# Editing a nanobody against bacterial ribosomal protein bS16

The target is the bacterial small ribosomal subunit protein bS16.

Target sequence: MPVKMRLKRLGTKKRPCYRIVVADVRSPRDGQVVEEVGLYQPLTDPATIEINEEAAIKHIMNGVMPTQTVKGLLKKKGILAKIHELKSKKK

Starting nanobody (VHH), numbered sequentially along the chain: QVQLVESGGGLVRPGGSLRLSCAASGSISSFFAVGWYRQAPGKQRELVARIAIDGGIGYADSVKGRFTISRDNAKNAVYLQMNSLKPEDTAVYYCNAVSLDGDYIEYWGQGTQVTVSS

The predicted pose of the binder on its target:
Amino acid sequence: MPVKMRLKRLGTKKRPCYRIVVADVRSPRDGQVVEEVGLYQPLTDPATIEINEEAAIKHIMNGVMPTQTVKGLLKKKGILAKIHELKSKKK
Amino acid sequence: QVQLVESGGGLVRPGGSLRLSCAASGSISSFFAVGWYRQAPGKQRELVARIAIDGGIGYADSVKGRFTISRDNAKNAVYLQMNSLKPEDTAVYYCNAVSLDGDYIEYWGQGTQVTVSS
Repeated sequence: MPVKMRLKRLGTKKRPCYRIVVADVRSPRDGQVVEEVGLYQPLTDPATIEINEEAAIKHIMNGVMPTQTVKGLLKKKGILAKIHELKSKKK
Repeated sequence: QVQLVESGGGLVRPGGSLRLSCAASGSISSFFAVGWYRQAPGKQRELVARIAIDGGIGYADSVKGRFTISRDNAKNAVYLQMNSLKPEDTAVYYCNAVSLDGDYIEYWGQGTQVTVSS
């Protein structure tokens, strides 16, 4: 697969912030991305997990593979369950 | 499954110091975040300090300059050095860890009481 859904580190050294992105695996990690679909901030209280559900579902249904860390965030937000449900409705 | 066990709590006078330890039953080097929360009577649990997997460290404003978080991956331990303690630091302190390996899992310790009183 030439495209993956992964975390991209942003922010300063003192405040780590991660975008959830769809990016070509051949692109540099600091390079352009196909789309930003979410935000993860591990140091906020509570930790911030914001995912554009429609965009994430669209890409995964089109064959984009999430990394294990992104899969954990998608599962936490119930998005993997919704994808499974949508696939079950397509015969 | 990882278990977290806190130790080092106790009674201390204002201005004193305590060092909290959190022992993990498994490796902590891959945890996306590890840290300390506290809950005082009648208040909500609040973040005190956390270390993210990339090395970033966050502190609550109320403890900056007085508390220092660290971790020792070889010993699977997280530490909180608490200096210049105040009565408002009195709380149960909890160790917390976040795993992101196909699933989002939070682990919590049972807590250790810290009491700052004259």

All structures and binding outcomes described here come from computation, and none has been measured.

## Step 1: G to E at position 58 and L to D at position 100

In the starting binder, G58 in CDR2 grazes target L43, while L100 in CDR3 rests against target Y40, T69, G72 and L73. With both made acidic, predicted binding is far weaker, and no reliable bound arrangement emerges. Burying a charge in the largely nonpolar site of L100 is a likely cause, although the two edits cannot be separated. The starting design remains the template, meaning the best design so far, on which each edit is made.

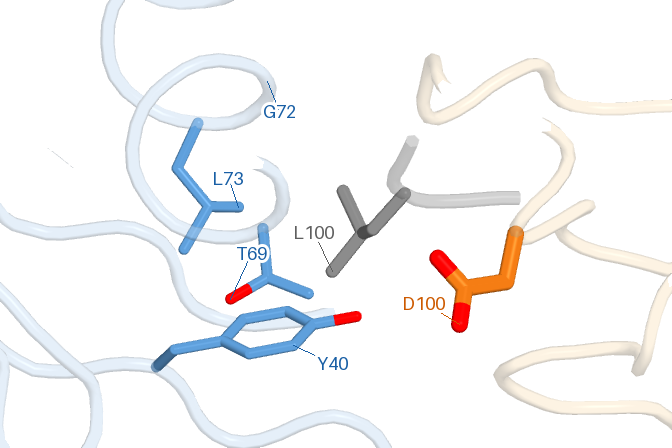
L to D at position 100, with the old side chain in gray, the new one in orange, and target Y40, T69, G72 and L73 in blue. Only one of the repeated predictions is pictured each time, with dashes for its possible hydrogen bonds; the text counts only contacts that most of the models share.

## Step 2: Y to R at position 104

Binder Y104 in CDR3 lies against target I49, L73 and K76. Changing it to R has a large negative predicted effect, leaving the binder's placement uncertain, and the template keeps Y104. An aromatic ring plausibly suits these aliphatic side chains, whereas arginine offers less nonpolar surface and brings a positive charge near target K76.

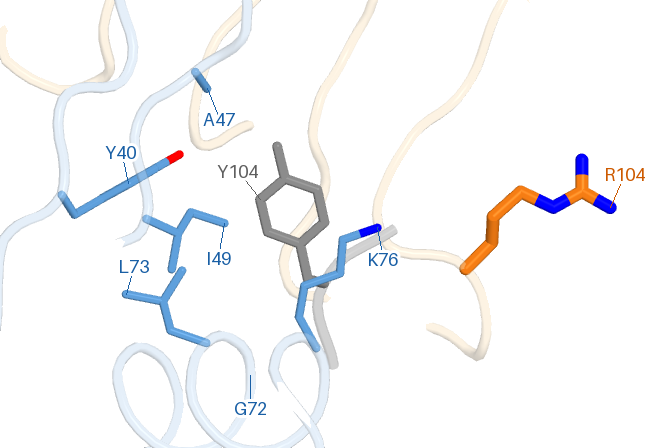
Y to R at position 104, near target I49, L73 and K76.

## Step 3: D to W at position 54

Binder D54 in CDR2 sits against target R9, forms a salt bridge with it and hydrogen-bonds to target Y18. With W in its place, predicted binding is much weaker, and the edit is dropped. The new contacts cannot be assigned, but a bulky, neutral indole is probably a poor substitute for a carboxylate paired with arginine.

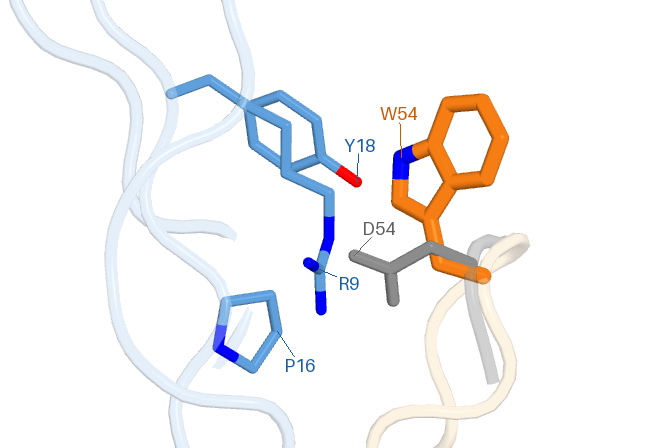
D to W at position 54, beside target R9, P16 and Y18.

## Step 4: G to E at position 102 and Y to L at position 104

Both edits fall in CDR3, where binder G102 makes a backbone-to-backbone hydrogen bond with target Q68 and Y104 covers target I49, L73 and K76. The predicted effect is strongly negative, with no dependable model of the complex, so neither is kept. Glutamate may disturb a backbone shape that glycine permits, and leucine may lack the reach of tyrosine. Either could account for the loss.

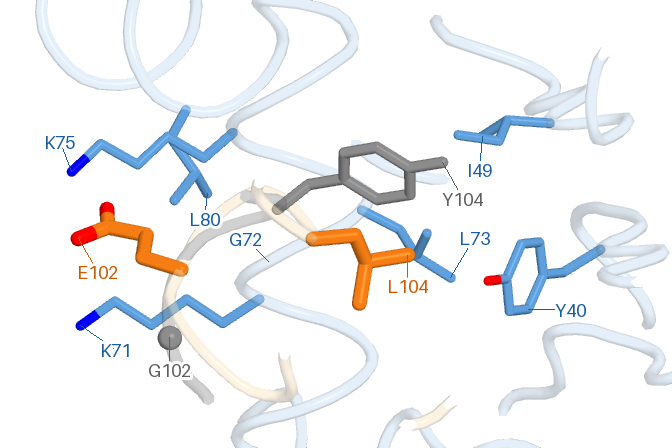
G to E at position 102 and Y to L at position 104, with target I49, K71, G72, L73 and K75.

## Step 5: D to G at position 54

This edit removes the side chain through which binder D54 engages target R9 and Y18. Predicted binding is far weaker, the binder has no well-defined position, and the template stands. Since both the smallest and the largest replacement fare badly, loss of the carboxylate is a better shared explanation than crowding.

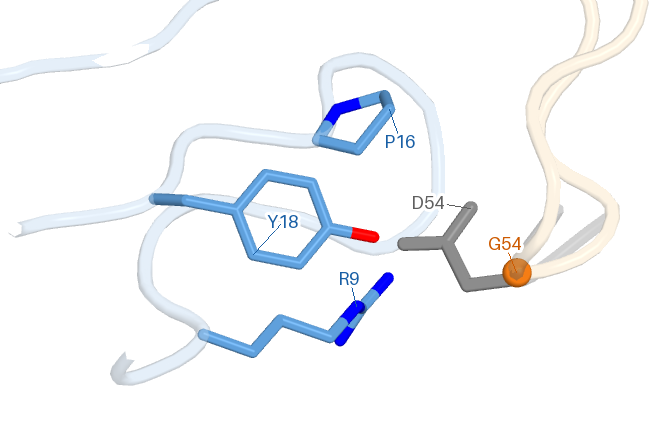
D to G at position 54, with target R9, P16 and Y18.

## Step 6: I to F at position 57 and Y to T at position 104

Binder I57 in CDR2 only brushes target K14 and L43, while Y104 presses against target I49, L73 and K76. Together the edits make predicted binding much weaker, leave the interface unresolved and are discarded. The role of F57 is unknown. Threonine is probably too short to cover the same patch as tyrosine, and every replacement of Y104 so far has accompanied a large loss.

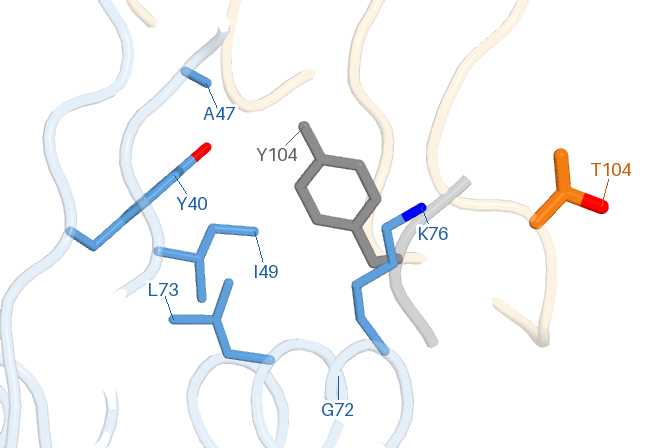
Y to T at position 104, facing target I49, L73 and K76.

## Step 7: F to I at position 32

Binder F32 in CDR1 nestles among target L7, Y18, Y40 and T69. Exchanging it for I has a large negative predicted effect, and F32 stays. No trustworthy contacts are available for the variant, but hydrophobicity alone appears insufficient: a flat ring may fit between the target tyrosines in a way that a branched chain cannot.

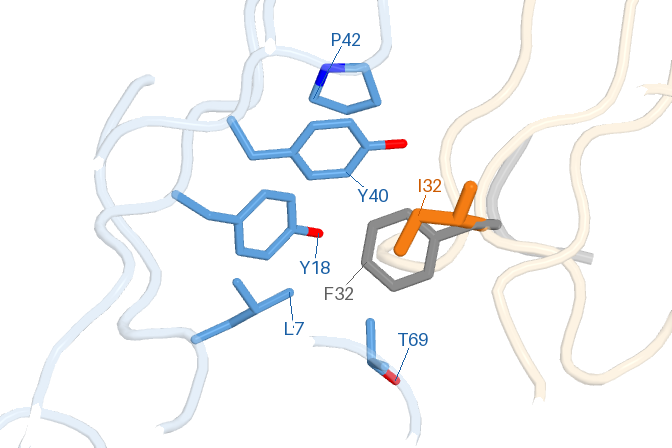
F to I at position 32, among target L7, Y18, Y40, P42 and T69.

## Step 8: A to F at position 52 and G to A at position 56

In CDR2, binder A52 leans on target L43, and G56 lies at the fringe of target K13, P16 and L43. Enlarging both gives far weaker predicted binding and no settled complex, so the template is unchanged. The phenyl ring may be poorly suited to this spot, or the loop may need the flexibility of glycine. This step cannot distinguish the two.

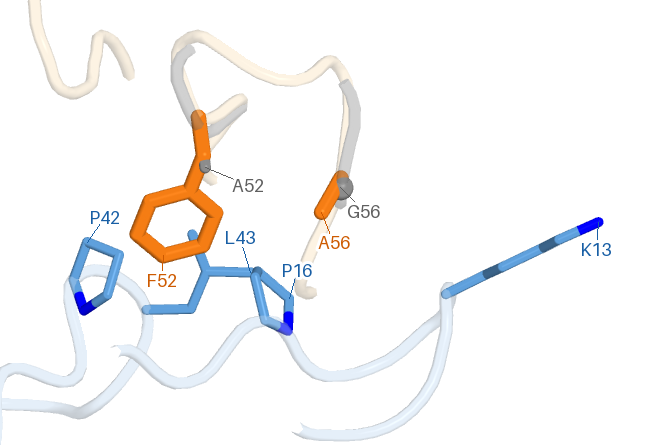
A to F at position 52 and G to A at position 56, near target K13, P16, P42 and L43.

## Step 9: D to L at position 103

Binder D103 in CDR3 lies along target K75 and forms a salt bridge with it. The predicted effect of L here is strongly negative, the binding geometry becomes uncertain, and the edit is rejected. Leucine could in principle touch the hydrocarbon stem of lysine, so the missing charge pairing is the likelier problem.

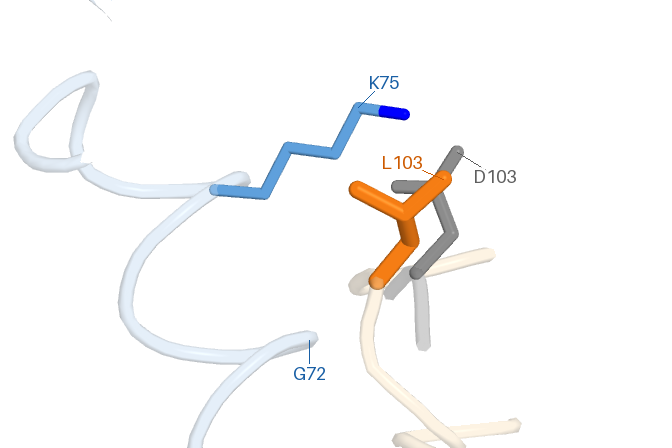
D to L at position 103, beside target G72 and K75.

## Step 10: F to V at position 32

Valine replaces the binder ring that contacts target L7, Y18, Y40 and T69. Predicted binding is much weaker, with no credible placement, and the template retains F32. Like isoleucine, valine is branched and nonaromatic, and it presumably fills even less of the site.

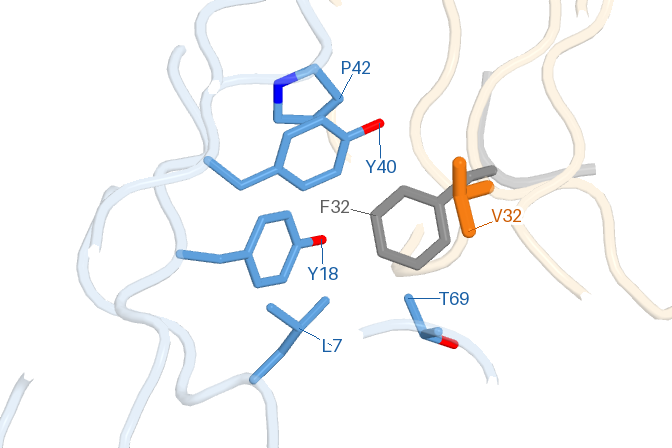
F to V at position 32, with target L7, Y18, Y40, P42 and T69.

## Step 11: G to D at position 102

Binder G102, whose backbone bonds to that of target Q68, receives an acidic side chain. The predicted effect is large and negative, so glycine is kept. The complex is too uncertain to interpret, but this edit shows that position 102 is sensitive on its own. As with glutamate in step 4, a side chain may crowd the close approach of the backbones or alter the turn of the loop.

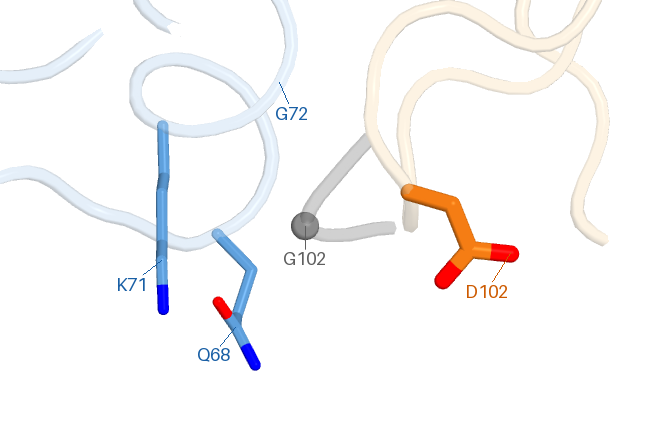
G to D at position 102, near target Q68, K71 and G72.

## Step 12: I to T at position 51

Binder I51 in CDR2 makes only glancing contact with target L43. With T here, predicted binding is stronger, and the variant becomes the template. T51 is just as peripheral, but the neighbouring binder R50 now lies against target L43 and hydrogen-bonds to the backbone of target T44. The benefit therefore seems indirect, perhaps arising from a small adjustment of the strand that carries R50.

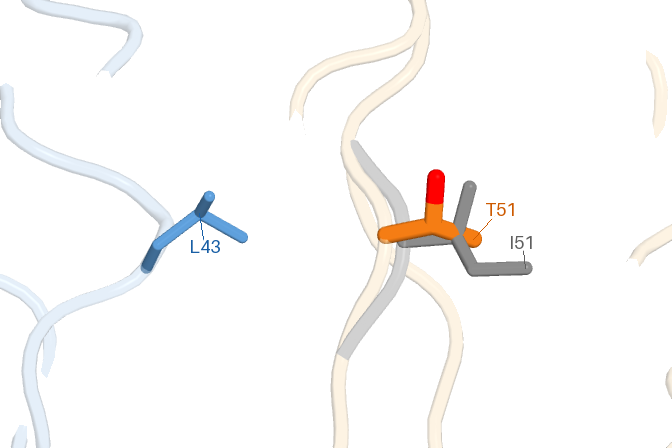
I to T at position 51, with target L43.

## Step 13: D to Q at position 103

In the template carrying T51, binder D103 still rests against target K75, although without a modelled salt bridge. Replacing it with Q makes predicted binding far weaker and leaves no reliable interface, so D103 remains. A polar amide thus does not rescue the position any more than leucine did, which suggests that negative charge near target K75 matters even without a close ion pair.

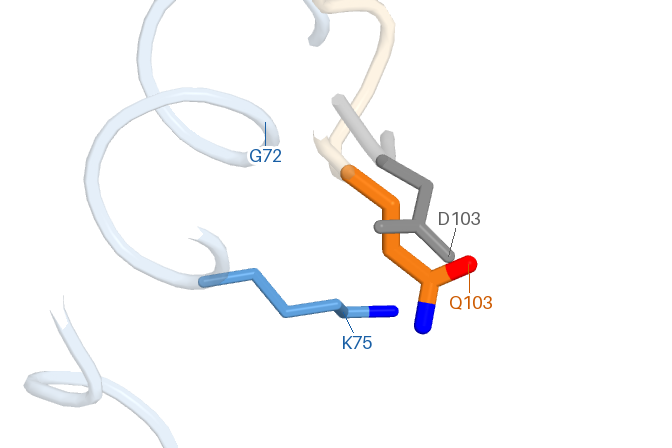
D to Q at position 103, beside target G72 and K75.

## Step 14: R to W at position 50

Binder R50 in CDR2 contacts target L43 and hydrogen-bonds to the backbone of target P42 and T44. The predicted effect of W is positive, and W50 joins T51 in the template.

The binder shifts on the target. W50 lies against target K13, K14, R15, P16 and L43 and hydrogen-bonds to the backbone of K13 and K14. Binder A33 now meets target P42 and L43, and binder Y37 bonds to the L43 backbone. Meanwhile, binder L47 loses its packing against target D45, as does binder A52 against target L43. The broad indole probably helps by spanning two target loops while removing a positive charge near a basic stretch, though the shift makes the contributions hard to separate.

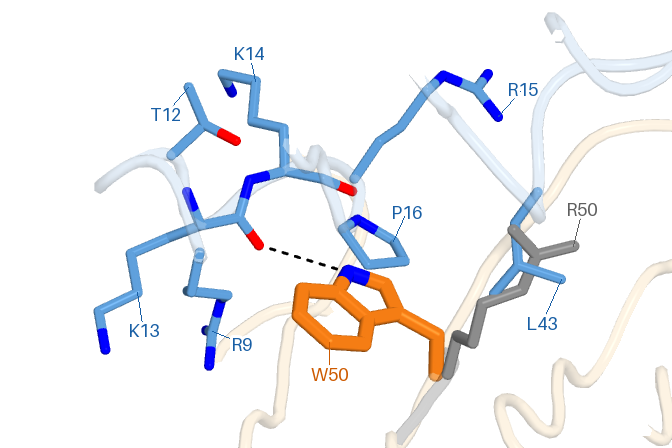
R to W at position 50, with target K13, K14, R15, P16 and L43.

## Step 15: F to V at position 32 and D to N at position 103

Binder F32 now touches target P42 as well as L7, Y18, Y40 and T69, and binder D103 again forms a salt bridge with target K75. With both edited, predicted binding is much weaker, no clear binding mode is found, and the pair is discarded. Asparagine keeps roughly the shape of aspartate without its charge, but V32 was already damaging alone, so the cost of N103 cannot be judged.

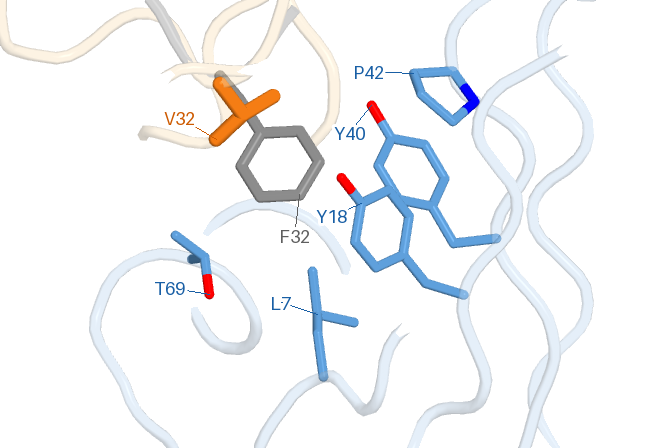
F to V at position 32, among target L7, Y18, Y40, P42 and T69.

## Step 16: I to T at position 105

Binder I105 in CDR3 has no persistent contact with the target. Changing it to T has a negative predicted effect, and the template keeps I105. T105 also stays clear of the target, so contacts do not explain the result. Isoleucine may help support the shape of the loop.

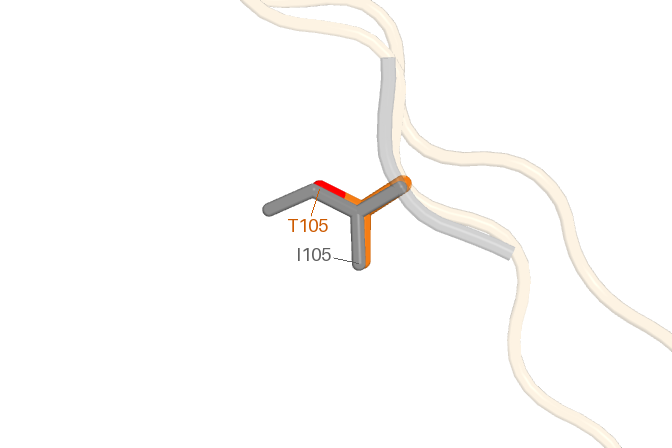
I to T at position 105, with no target residue close enough to be drawn.

## Step 17: A to E at position 52 and S to R at position 99

Binder A52 in CDR2 now only skims target Y18, and S99 in CDR3 makes no lasting target contact. With both edits, predicted binding is stronger, and both enter the template.

Binder E52 forms a salt bridge with target R9, rests on P16 and hydrogen-bonds to Y18. Binder D54 gives up its own salt bridge and hydrogen bond to those residues, and W50 loses its bond to the target K14 backbone. Glutamate seems to take over the role of D54, perhaps from a better angle. R99 has no stable contact with the target, but an indirect contribution cannot be excluded because neither edit is tested alone.

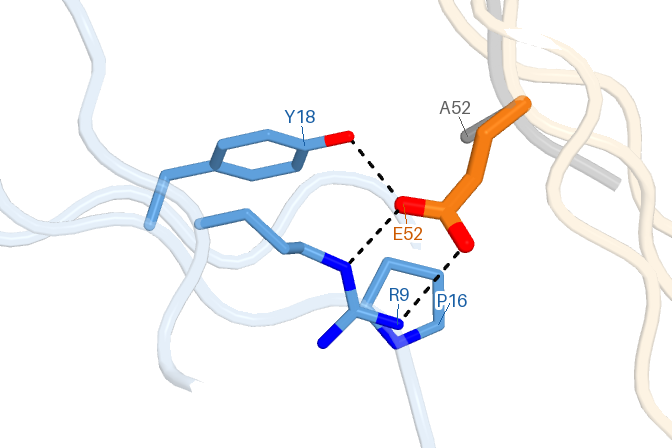
A to E at position 52, beside target R9, P16 and Y18.

## The resulting design

The best design carries I to T at position 51, R to W at position 50, A to E at position 52 and S to R at position 99. Its predicted binding is far stronger than that of the starting nanobody, and its interface is modelled with confidence.

Final sequence: QVQLVESGGGLVRPGGSLRLSCAASGSISSFFAVGWYRQAPGKQRELVAWTEIDGGIGYADSVKGRFTISRDNAKNAVYLQMNSLKPEDTAVYYCNAVRLDGDYIEYWGQGTQVTVSS

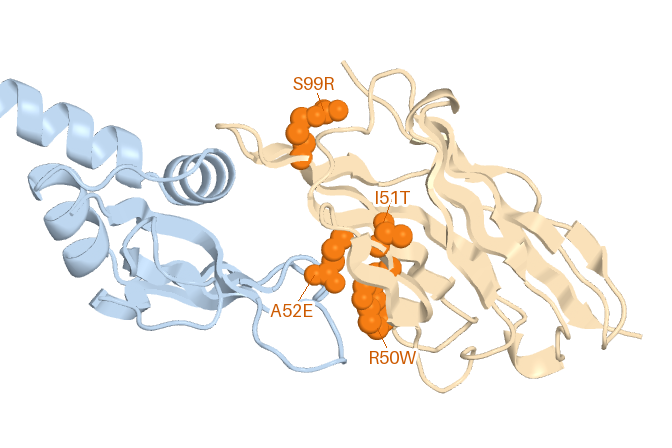
The whole final complex, with the target in pale blue, the binder in pale orange and the side chains that differ from the start as orange spheres.

## What bS16 wants from a binder

The predictions favor aromatic side chains at three binder positions: F32 among target L7, Y18, Y40 and T69; W50 across target R15, P16 and L43; and Y104 against target I49, L73 and K76. Binder L100 adds nonpolar contact between target Y40 and the helix bearing T69, G72 and L73. Target L43 also receives packing from binder A33 and L47, and a backbone hydrogen bond from binder Y37.

They also favor acidic side chains opposite particular basic residues: binder D103 beside target K75, and a carboxylate at target R9 and Y18, supplied first by D54 and finally by E52. The charges are reversed where binder framework R45 pairs with target D45. Glycine is preferred at binder position 102, where the backbone meets target Q68, while T51 and I105 appear to help indirectly.

The edits to avoid, on these predictions, are small aliphatic replacements for F32, loss of the ring at position 104, removal of an acid that faces target R9 or K75, and an acidic side chain at position 102. A charge at position 100 is probably unfavorable too, although that inference rests on a paired edit.